Side-chain changes in a minibinder against a ChrR-like cupin domain-containing protein

The target was a bacterial ChrR-like cupin domain-containing protein.

Target sequence: MHAIVSDTADKHPETHHRGRDDLPYVTLIAGLEFKLLQVNADTGLWVVQTRFAPGLTIPRHKHTGDVYAVTFSGSWKYLEYPQVNIAGSYLYEPAGSMHTLHVPASNTEPTEVWFAINGANLNLDEQDNVESIWDTSFITALYLEECRKAGFPVPEVIGL

Starting binder sequence: MTIEESIKVLKGLERLFKRKIRRLRRILENDVNISKHEAELLLKSTMWAYDVAKKDRKEQEARR

Folding the sequences together gives this model.
């Protein structure tokens, strides 16, 4: 009677988990903090959780890819639309969409929003010319640099 | 992350950003299907990203 030993097993991609406090918030621009949860350089994906200060405006920008968002707390809106996002709101921003993000100055609590972003934010000047680009490479490098400046270890971002 | 793990990750990012820099330079020289202005912005930001990863890697290596 021969012992049967399986010497082959399918390798499966690992499930990755990050707890609420496993990654630090850093500043992207004044009034906008984020933690970088996940990137995929091949597809251009970047997944962030953001924290918006009351009164924040992110100037008009265009998305090159699809964006998905869930609001966890606070309130915010795109100036181009009447809808206000609050806890539980889901937002779909198709490739090519263009908008201006605003957080009411009257907010009394932090606004926190989860975004999965494909491609780039093309940040526009007052003449709608592209003046800067936030994409996976830029956001990754910014997160690394801000973590380094704050004395944190290299962050364990999923997909690095 | 440990120092050795950090060096490995940062070297990987350096290679990735360097590959993207080469692709963007090729586009600017030979193929202008995207706006030249947008390609120049991407090139500048990607070169900065490469420098960030390289600087961080060198700091980790100095701490070995």
């Amino acid at each position: 009677m021969h012992a049967i030993v399986s010497d082959t097993a399918d390798k499966h991609p690992e499930t990755h988990h990050r707890g609420r406090d496993d990654l630090p918030y850093v500043t992207l621009i004044a009034g906008l903090e984020f933690k970088l949860l996940q990137v995929n350089a091949d597809t251009g994906l970047w997944v962030v959780q953001t924290r918006f200060a009351p009164g924040l405006t992110i100037p008009r920008h265009k998305h090159t890819g699809d964006v998905y968002a869930v609001t966890f707390s606070g309130s915010w809106k795109y100036l181009e639309y009447p809808q206000v996002n609050i806890a539980g709101s889901y937002l779909y921003e198709p490739a090519g969409s263009m908008h201006t993000l605003h957080v009411p100055a009257s907010n009394t609590e932090p606004t926190e929003v989860w975004f999965a972003i494909n491609g780039a934010n093309l940040n526009l000047d007052e003449q709608d010319n592209v003046e800067s680009i936030w994409d996976t490479s830029f956001i990754t490098a910014l997160y690394l640099e801000e973590c380094r400046k704050a004395g944190f270890p290299v962050p364990e971002v999923i997909g690095l | 992350m440990t120092i050795e793990e950090s060096i490995k990750v940062l070297k990987g990012l350096e290679r990735l950003f360097k590959r993207k820099i080469r692709r963007l330079r090729r586009i600017l020289e030979n193929d202008v299907n995207i706006s030249k202005h947008e390609a120049e912005l991407l090139l500048k930001s990607t070169m900065w990203a490469y420098d960030v990863a390289k600087k961080d890697r060198k700091e980790q290596e100095a701490r070995r």

All structures and outcomes described here were computed with a structural model, and they remain plausible predictions that no measurement has verified.

(1) The binder change Glu29Ala lowered predicted affinity relative to the starting design, which served as the reference. Glu29 lay in the first helix and had no persistent contact with the target, yet the alanine variant could not be placed on the target reliably. The contacts did not explain this result, although the glutamate may have helped to stabilise the binder itself. The change was discarded.

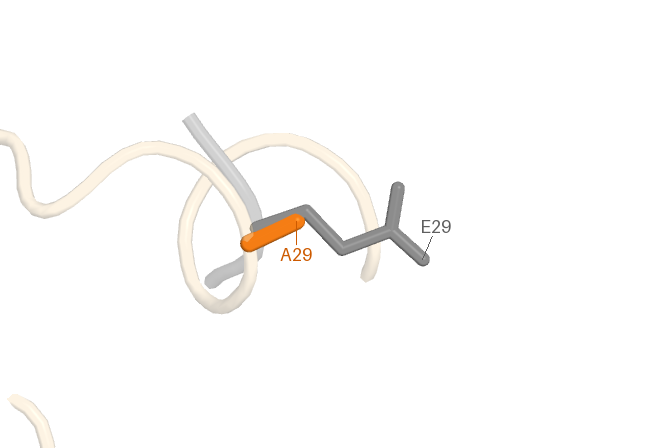
The binder change Glu29Ala, with the old side chain in gray and the new one in orange; target residues, blue in close-ups, are too distant to appear here. Each close-up shows one of several predicted models, with close polar atoms joined by dashes; the description keeps to bonds found in a majority of the models.

(2) Glu59Ala, in the binder's second helix, left predicted affinity essentially unchanged. Glu59 had rested against target Arg148 and formed a salt bridge with it, whereas alanine made no lasting contact. Elsewhere, binder Met1 gained a backbone hydrogen bond to target Glu156, and binder Lys55 gained a salt bridge with target Glu145. Either the original charge pair contributed little, or the new interactions made up for it. The starting design remained the reference.

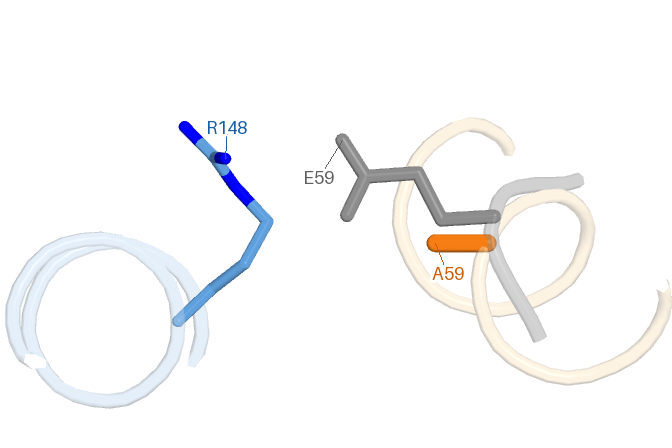
The binder change Glu59Ala beside target Arg148.

(3) With Ile34Val, the binder outperformed the reference in silico by a wide margin. Position 34 sat in the loop between the binder's helices, and neither isoleucine nor valine engaged the target steadily, so direct contacts did not account for the gain. Both residues are hydrophobic and beta-branched, but valine is smaller by a methylene group. It may have let the loop or the helices settle into a more suitable arrangement. This variant became the reference.

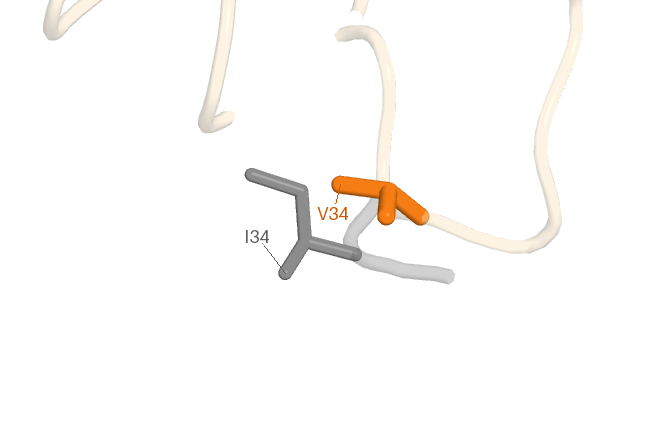
The binder change Ile34Val, with no target residue near enough to be drawn.

(4) Leu41Pro produced a large predicted loss. From the binder's second helix, Leu41 had lain against target Val130, Glu131 and Ile133, where a loop runs into a strand. With proline, no dependable binding arrangement emerged. Proline lacks the amide hydrogen needed for helical hydrogen bonding and cannot reach as far as leucine, so it probably both distorted the helix and left the hydrophobic patch uncovered. Leucine was kept.

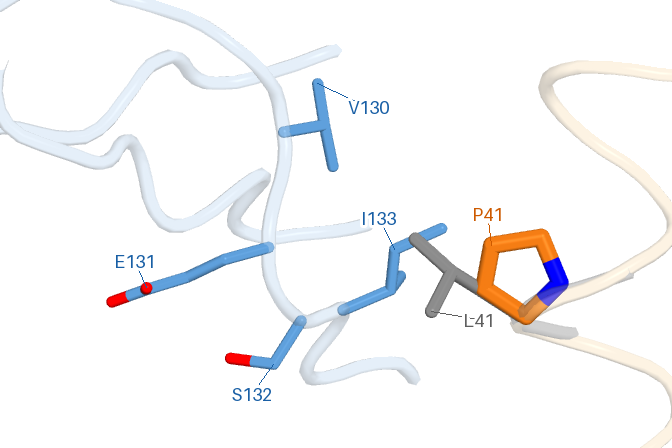
The binder change Leu41Pro, superimposed on the reference pose, with target Val130, Glu131, Ser132 and Ile133.

(5) Predicted affinity was much lower for Met1Ser. In the reference, the binder's N-terminal methionine had contacted Val154 and Glu156 in a target loop and made a backbone hydrogen bond to Glu156. The position of the serine variant on the target was uncertain. Because serine can in principle make the same backbone bond, the loss suggested that the long, nonpolar methionine side chain helped to secure this end of the binder. The change was not carried forward.

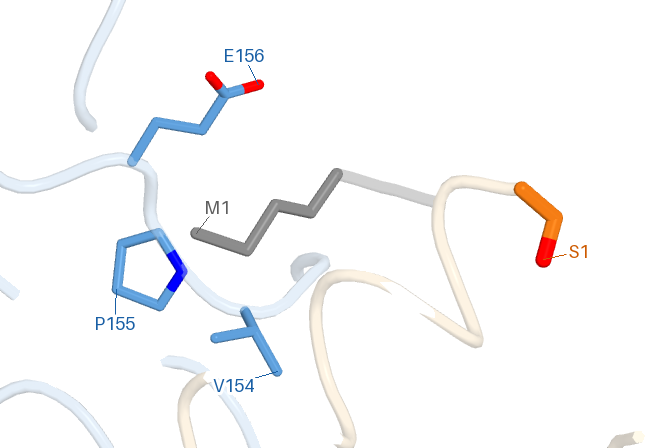
The binder change Met1Ser, superimposed on the reference pose, near target Val154, Pro155 and Glu156.

(6) The Leu41Tyr variant greatly underperformed the reference in silico. The fit of binder Leu41 against target Val130, Glu131 and Ile133 gave way to a complex that could not be modelled with confidence. Tyrosine is far more compatible with a helix than proline, so helix breaking alone was unlikely to explain the sensitivity of this position. Its broad ring and polar hydroxyl may have fitted poorly in a space suited to leucine. The reference stayed as it was.

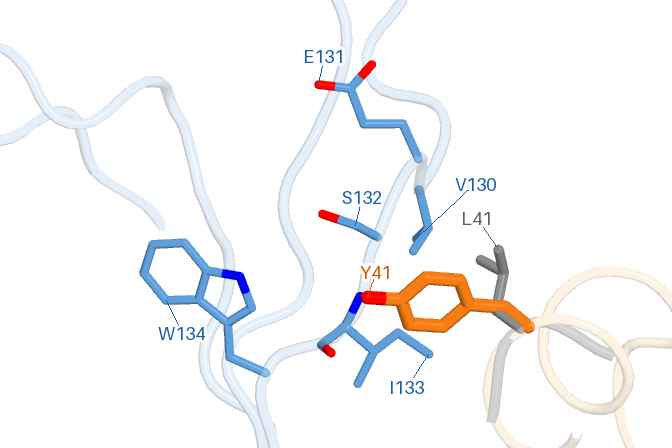
The binder change Leu41Tyr, overlaid on the reference pose, alongside target residues Val130 to Trp134.

(7) A large predicted loss followed the change Glu59Lys. Binder Glu59 had made close contact and a salt bridge with target Arg148, and the lysine variant had no well-defined placement. Since alanine had been tolerated here in the starting design, removal of the salt bridge seemed an insufficient explanation. More probably, the added positive charge was repelled by Arg148, making a reversal of charge much more costly than its removal. Glutamate was retained.

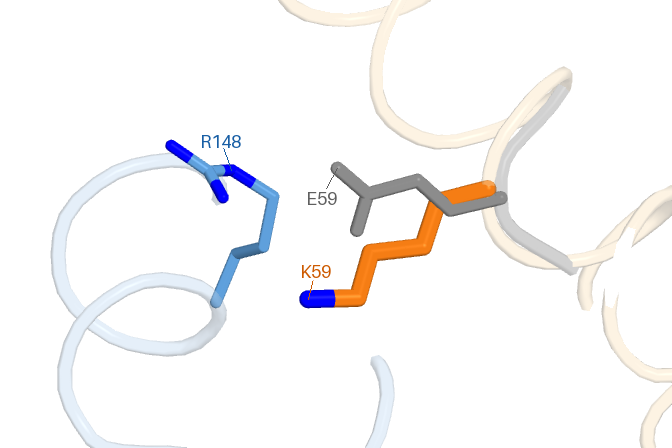
The binder change Glu59Lys beside target Arg148.

(8) Ala49Arg sharply lowered predicted affinity. Ala49, in the binder's second helix, had only grazed Ser137 and Ala141 on a target helix, and the arginine variant found no reliable position. Such light contact did not necessarily mean that there was room to spare. The alanine probably faced a narrow gap between the helices, where a long, charged side chain would have been difficult to accommodate. The change was rejected.

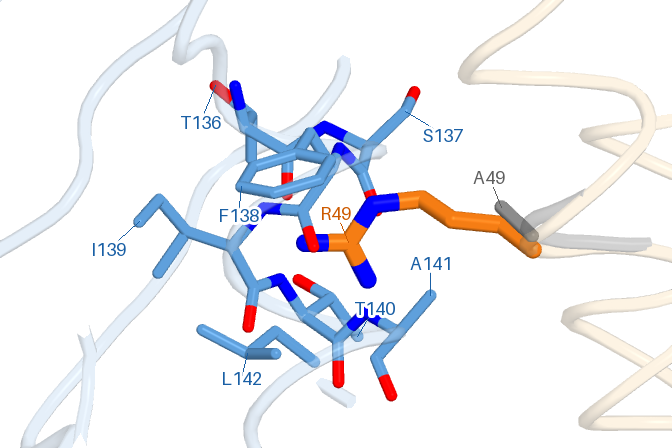
The binder change Ala49Arg, overlaid on the reference pose, with target residues Thr136 to Leu142, including Ser137 and Ala141.

(9) The double change Leu42Val/Val52Trp underperformed severely in silico. Both positions lay in the binder's second helix, where Leu42 had met target Ile133 and Val52 had met target Ala141 and Glu145. The modelled complex was too uncertain for new contacts to be assigned. Valine could have been too short to reach Ile133, and tryptophan could have been too bulky for the space beside Ala141, but the effects could not be separated. Neither change was kept.

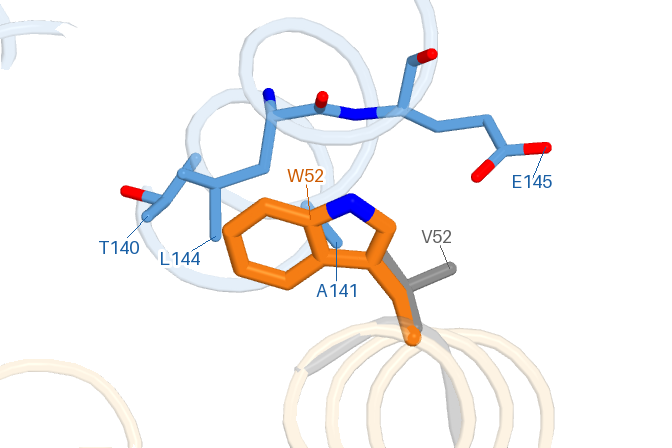
The binder change Val52Trp, superimposed on the reference pose, with target Thr140, Ala141, Leu144 and Glu145.

(10) Asp56Leu produced a large predicted gain. In the reference, Asp56 of the binder's second helix had leaned against target Arg148; leucine preserved that contact and also reached target Leu144. Binder Lys55 gained a salt bridge with target Glu145, while binder Leu10 and Leu41 lost their packing against target Leu144 and Glu131, respectively. Leucine probably suited the nonpolar surface formed by Leu144 and the aliphatic part of Arg148. Removing a negative charge may also have helped, since the aspartate had been close to Glu145 in the starting design. The variant, carrying Ile34Val/Asp56Leu, became the reference.

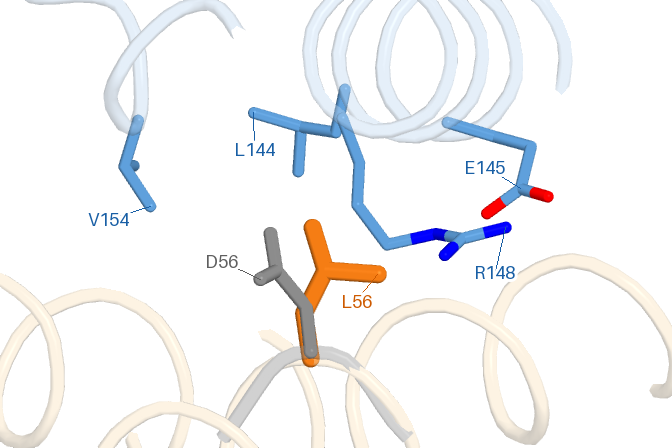
The binder change Asp56Leu among target Leu144, Glu145, Arg148 and Val154.

(11) For Leu41Gln, predicted affinity was far lower than for the reference. Binder Leu41 had covered target Val130 and Ile133, whereas glutamine maintained contact only with Ile133. Glutamine is readily accepted in helices and is not much different from leucine in size, so the likely difficulty was its polar amide, a poor partner for these hydrophobic side chains. Leucine again stayed in place.

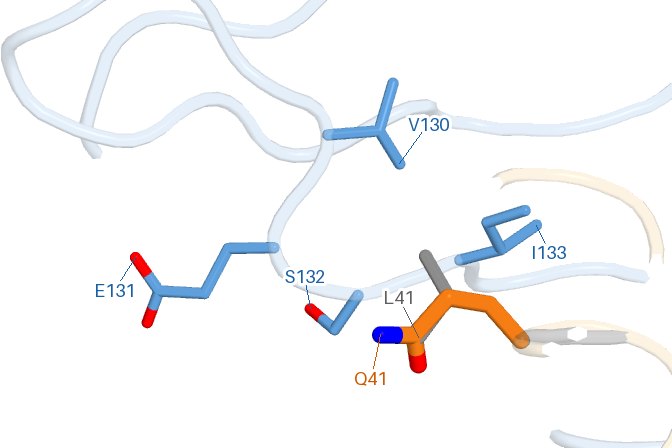
The binder change Leu41Gln with target Val130, Glu131, Ser132 and Ile133.

(12) Leu10Phe, in the binder's first helix, raised predicted affinity. Leu10 had only brushed target Leu144 and Val154, while phenylalanine packed against both. Binder Leu41 also recovered its contact with target Glu131. The larger aromatic side chain appeared to fill hydrophobic space that leucine had left open, adjoining the surface already contacted by binder Leu56. The change joined Ile34Val/Asp56Leu in the new reference.

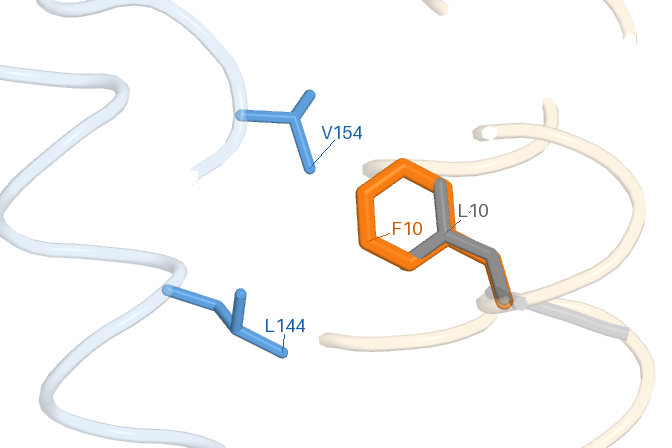
The binder change Leu10Phe with target Leu144 and Val154.

(13) Leu13Ala/Ala49Phe led to a large predicted loss. Leu13, in the binder's first helix, had contacted target Thr140 and Leu160, and binder Ala49 had lightly touched target Ser137 and Ala141. The variant could not be positioned with any certainty. Shortening residue 13 may have removed useful packing, and phenylalanine at position 49 may have crowded the target helix, as proposed for arginine. Neither change was tested alone, so the loss could not be assigned to one of them, and both were dropped.

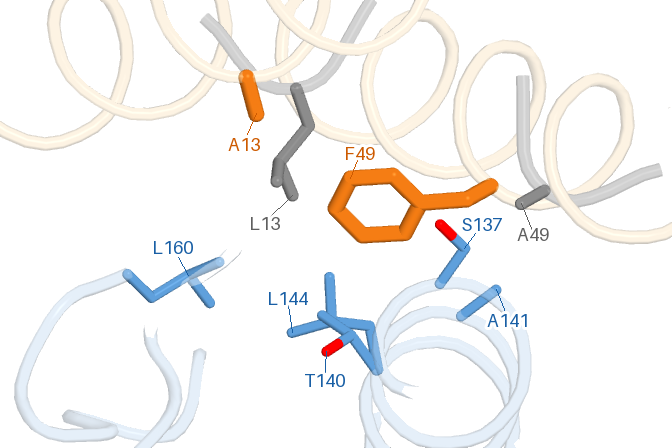
The binder changes Leu13Ala/Ala49Phe with target Ser137, Thr140, Ala141, Leu144 and Leu160.

(14) The Leu41Phe/Val52Tyr variant had much lower predicted affinity. Binder Leu41 had lain against target Val130, Glu131 and Ile133, and binder Val52 against target Ala141; with the aromatic replacements, no trustworthy arrangement was obtained. Excess bulk was a plausible cause at either site, consistent with Leu41Tyr and with the variant containing Val52Trp. The evidence was weaker for position 52, which had been altered only in combination. The reference was retained.

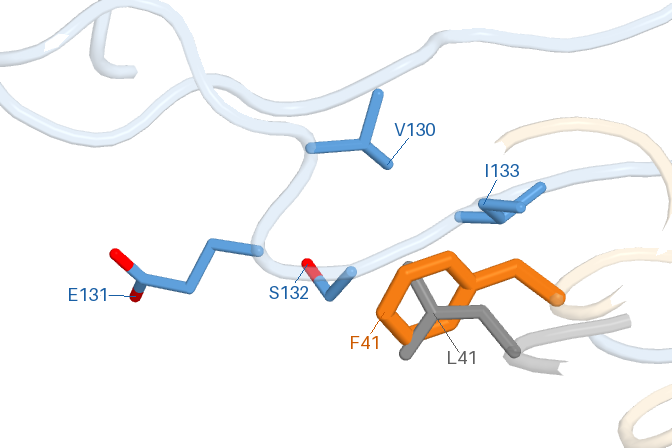
The binder change Leu41Phe with target Val130, Glu131, Ser132 and Ile133.

(15) Ser35Asn/Glu38Gln outperformed the reference in silico. Residue 35, in the binder's connecting loop, had no stable target contact before or after the change, and residue 38, in the second helix, touched target Val130 as either glutamate or glutamine. The contacts therefore offered no explanation. Asparagine might have favoured a useful loop conformation, or the neutral amide at position 38 might have been better tolerated beside a hydrophobic residue. Neither change could be credited individually, and both were carried into the new reference.

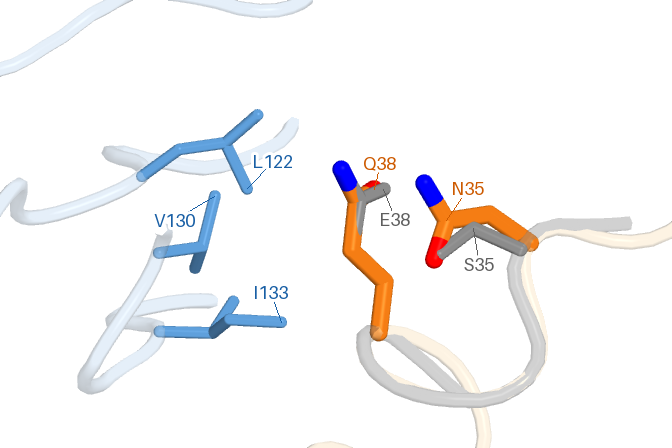
The binder changes Ser35Asn/Glu38Gln with target Leu122, Val130 and Ile133.

(16) Lys55Asn made no appreciable difference to predicted affinity. Lys55, in the binder's second helix, had formed a salt bridge with target Glu145 while lying near the similarly charged target Arg148. Asparagine had no sustained contact with the target, and binder Glu59 gained packing against Arg148. Giving up an attraction and a repulsion together may have left the balance about even. The reference kept its lysine.

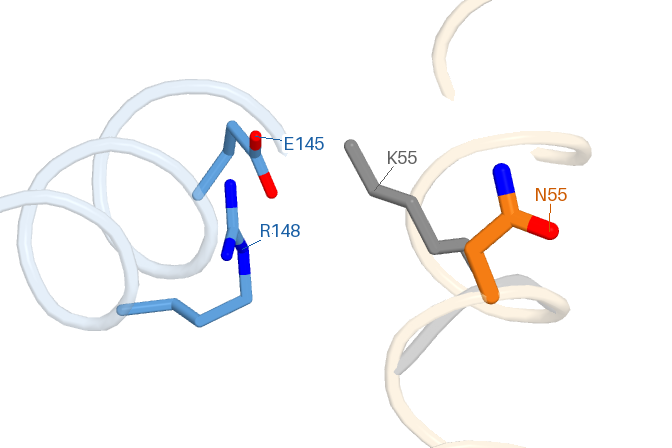
The binder change Lys55Asn near target Glu145 and Arg148.

(17) With Leu13Ile, the binder performed on a par with the reference in silico. Leucine had contacted target Thr140 and Leu160, whereas isoleucine retained only Leu160, and binder Phe17 came to rest against Thr140. An equally large hydrophobic residue thus seemed acceptable here, perhaps because a neighbour one helical turn away took over the vacated surface. The change was not adopted.

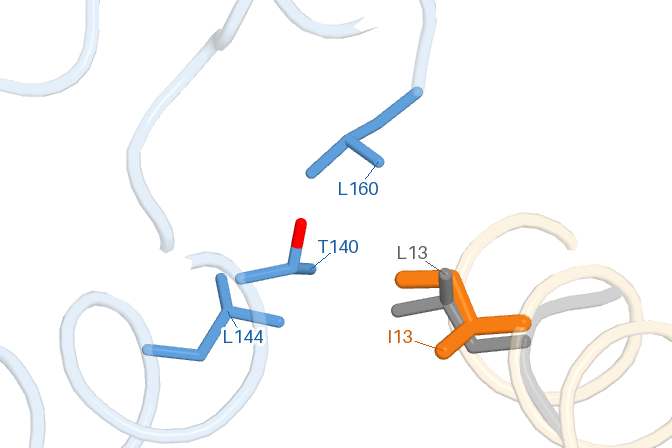
The binder change Leu13Ile with target Thr140, Leu144 and Leu160.

The best design overall was variant 15, which differed from the start by Leu10Phe/Ile34Val/Ser35Asn/Glu38Gln/Asp56Leu. Its predicted affinity was far higher than that of the starting design, and its interface was modelled with confidence.

Final binder sequence: MTIEESIKVFKGLERLFKRKIRRLRRILENDVNVNKHQAELLLKSTMWAYDVAKKLRKEQEARR

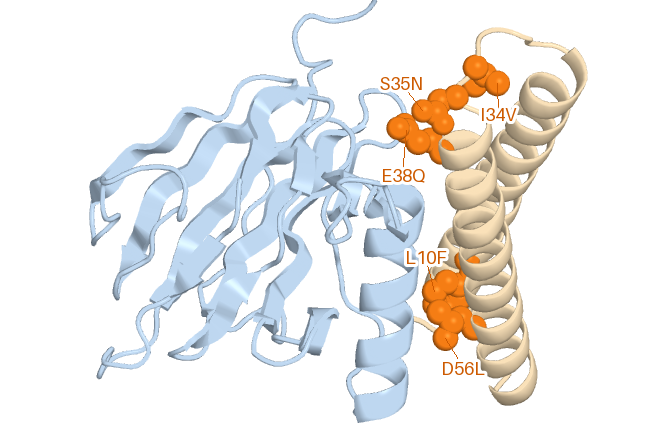
The whole final complex, with the target in pale blue, the binder in pale orange and the side chains that differ from the start as orange spheres.

Taken together, the predictions favoured hydrophobic side chains closely matched in size to the target surface. Around target Leu144 and Val154, they preferred phenylalanine at binder position 10, leucine over aspartate at 56, and methionine over serine at 1. Position 13 accepted leucine or isoleucine against target Leu160. At target Val130 and Ile133, binder Leu41 was preferred to every replacement tried, with Leu42 packing alongside it. The best design kept the compact Ala49 and Val52 facing target Ala141. Binder Trp48 covered target Phe138, Ala141 and Leu142, binder Lys20 made polar bonds to target Asp135 and Ser137, and binder His37 hydrogen-bonded to the backbone of target Val130, although the importance of these residues was untested.

The predictions disfavoured proline, glutamine or tyrosine at binder position 41, arginine at 49, and a positive charge at 59 opposite target Arg148. Phenylalanine at 41 or 49 and aromatic residues at 52 were also suspect, but only on the evidence of combined changes. The salt bridges from positions 55 and 59 each appeared dispensable. Finally, the predictions favoured keeping binder Glu29 and adopting Val34 and the Asn35/Gln38 pair, preferences that could not have been read from the target contacts alone.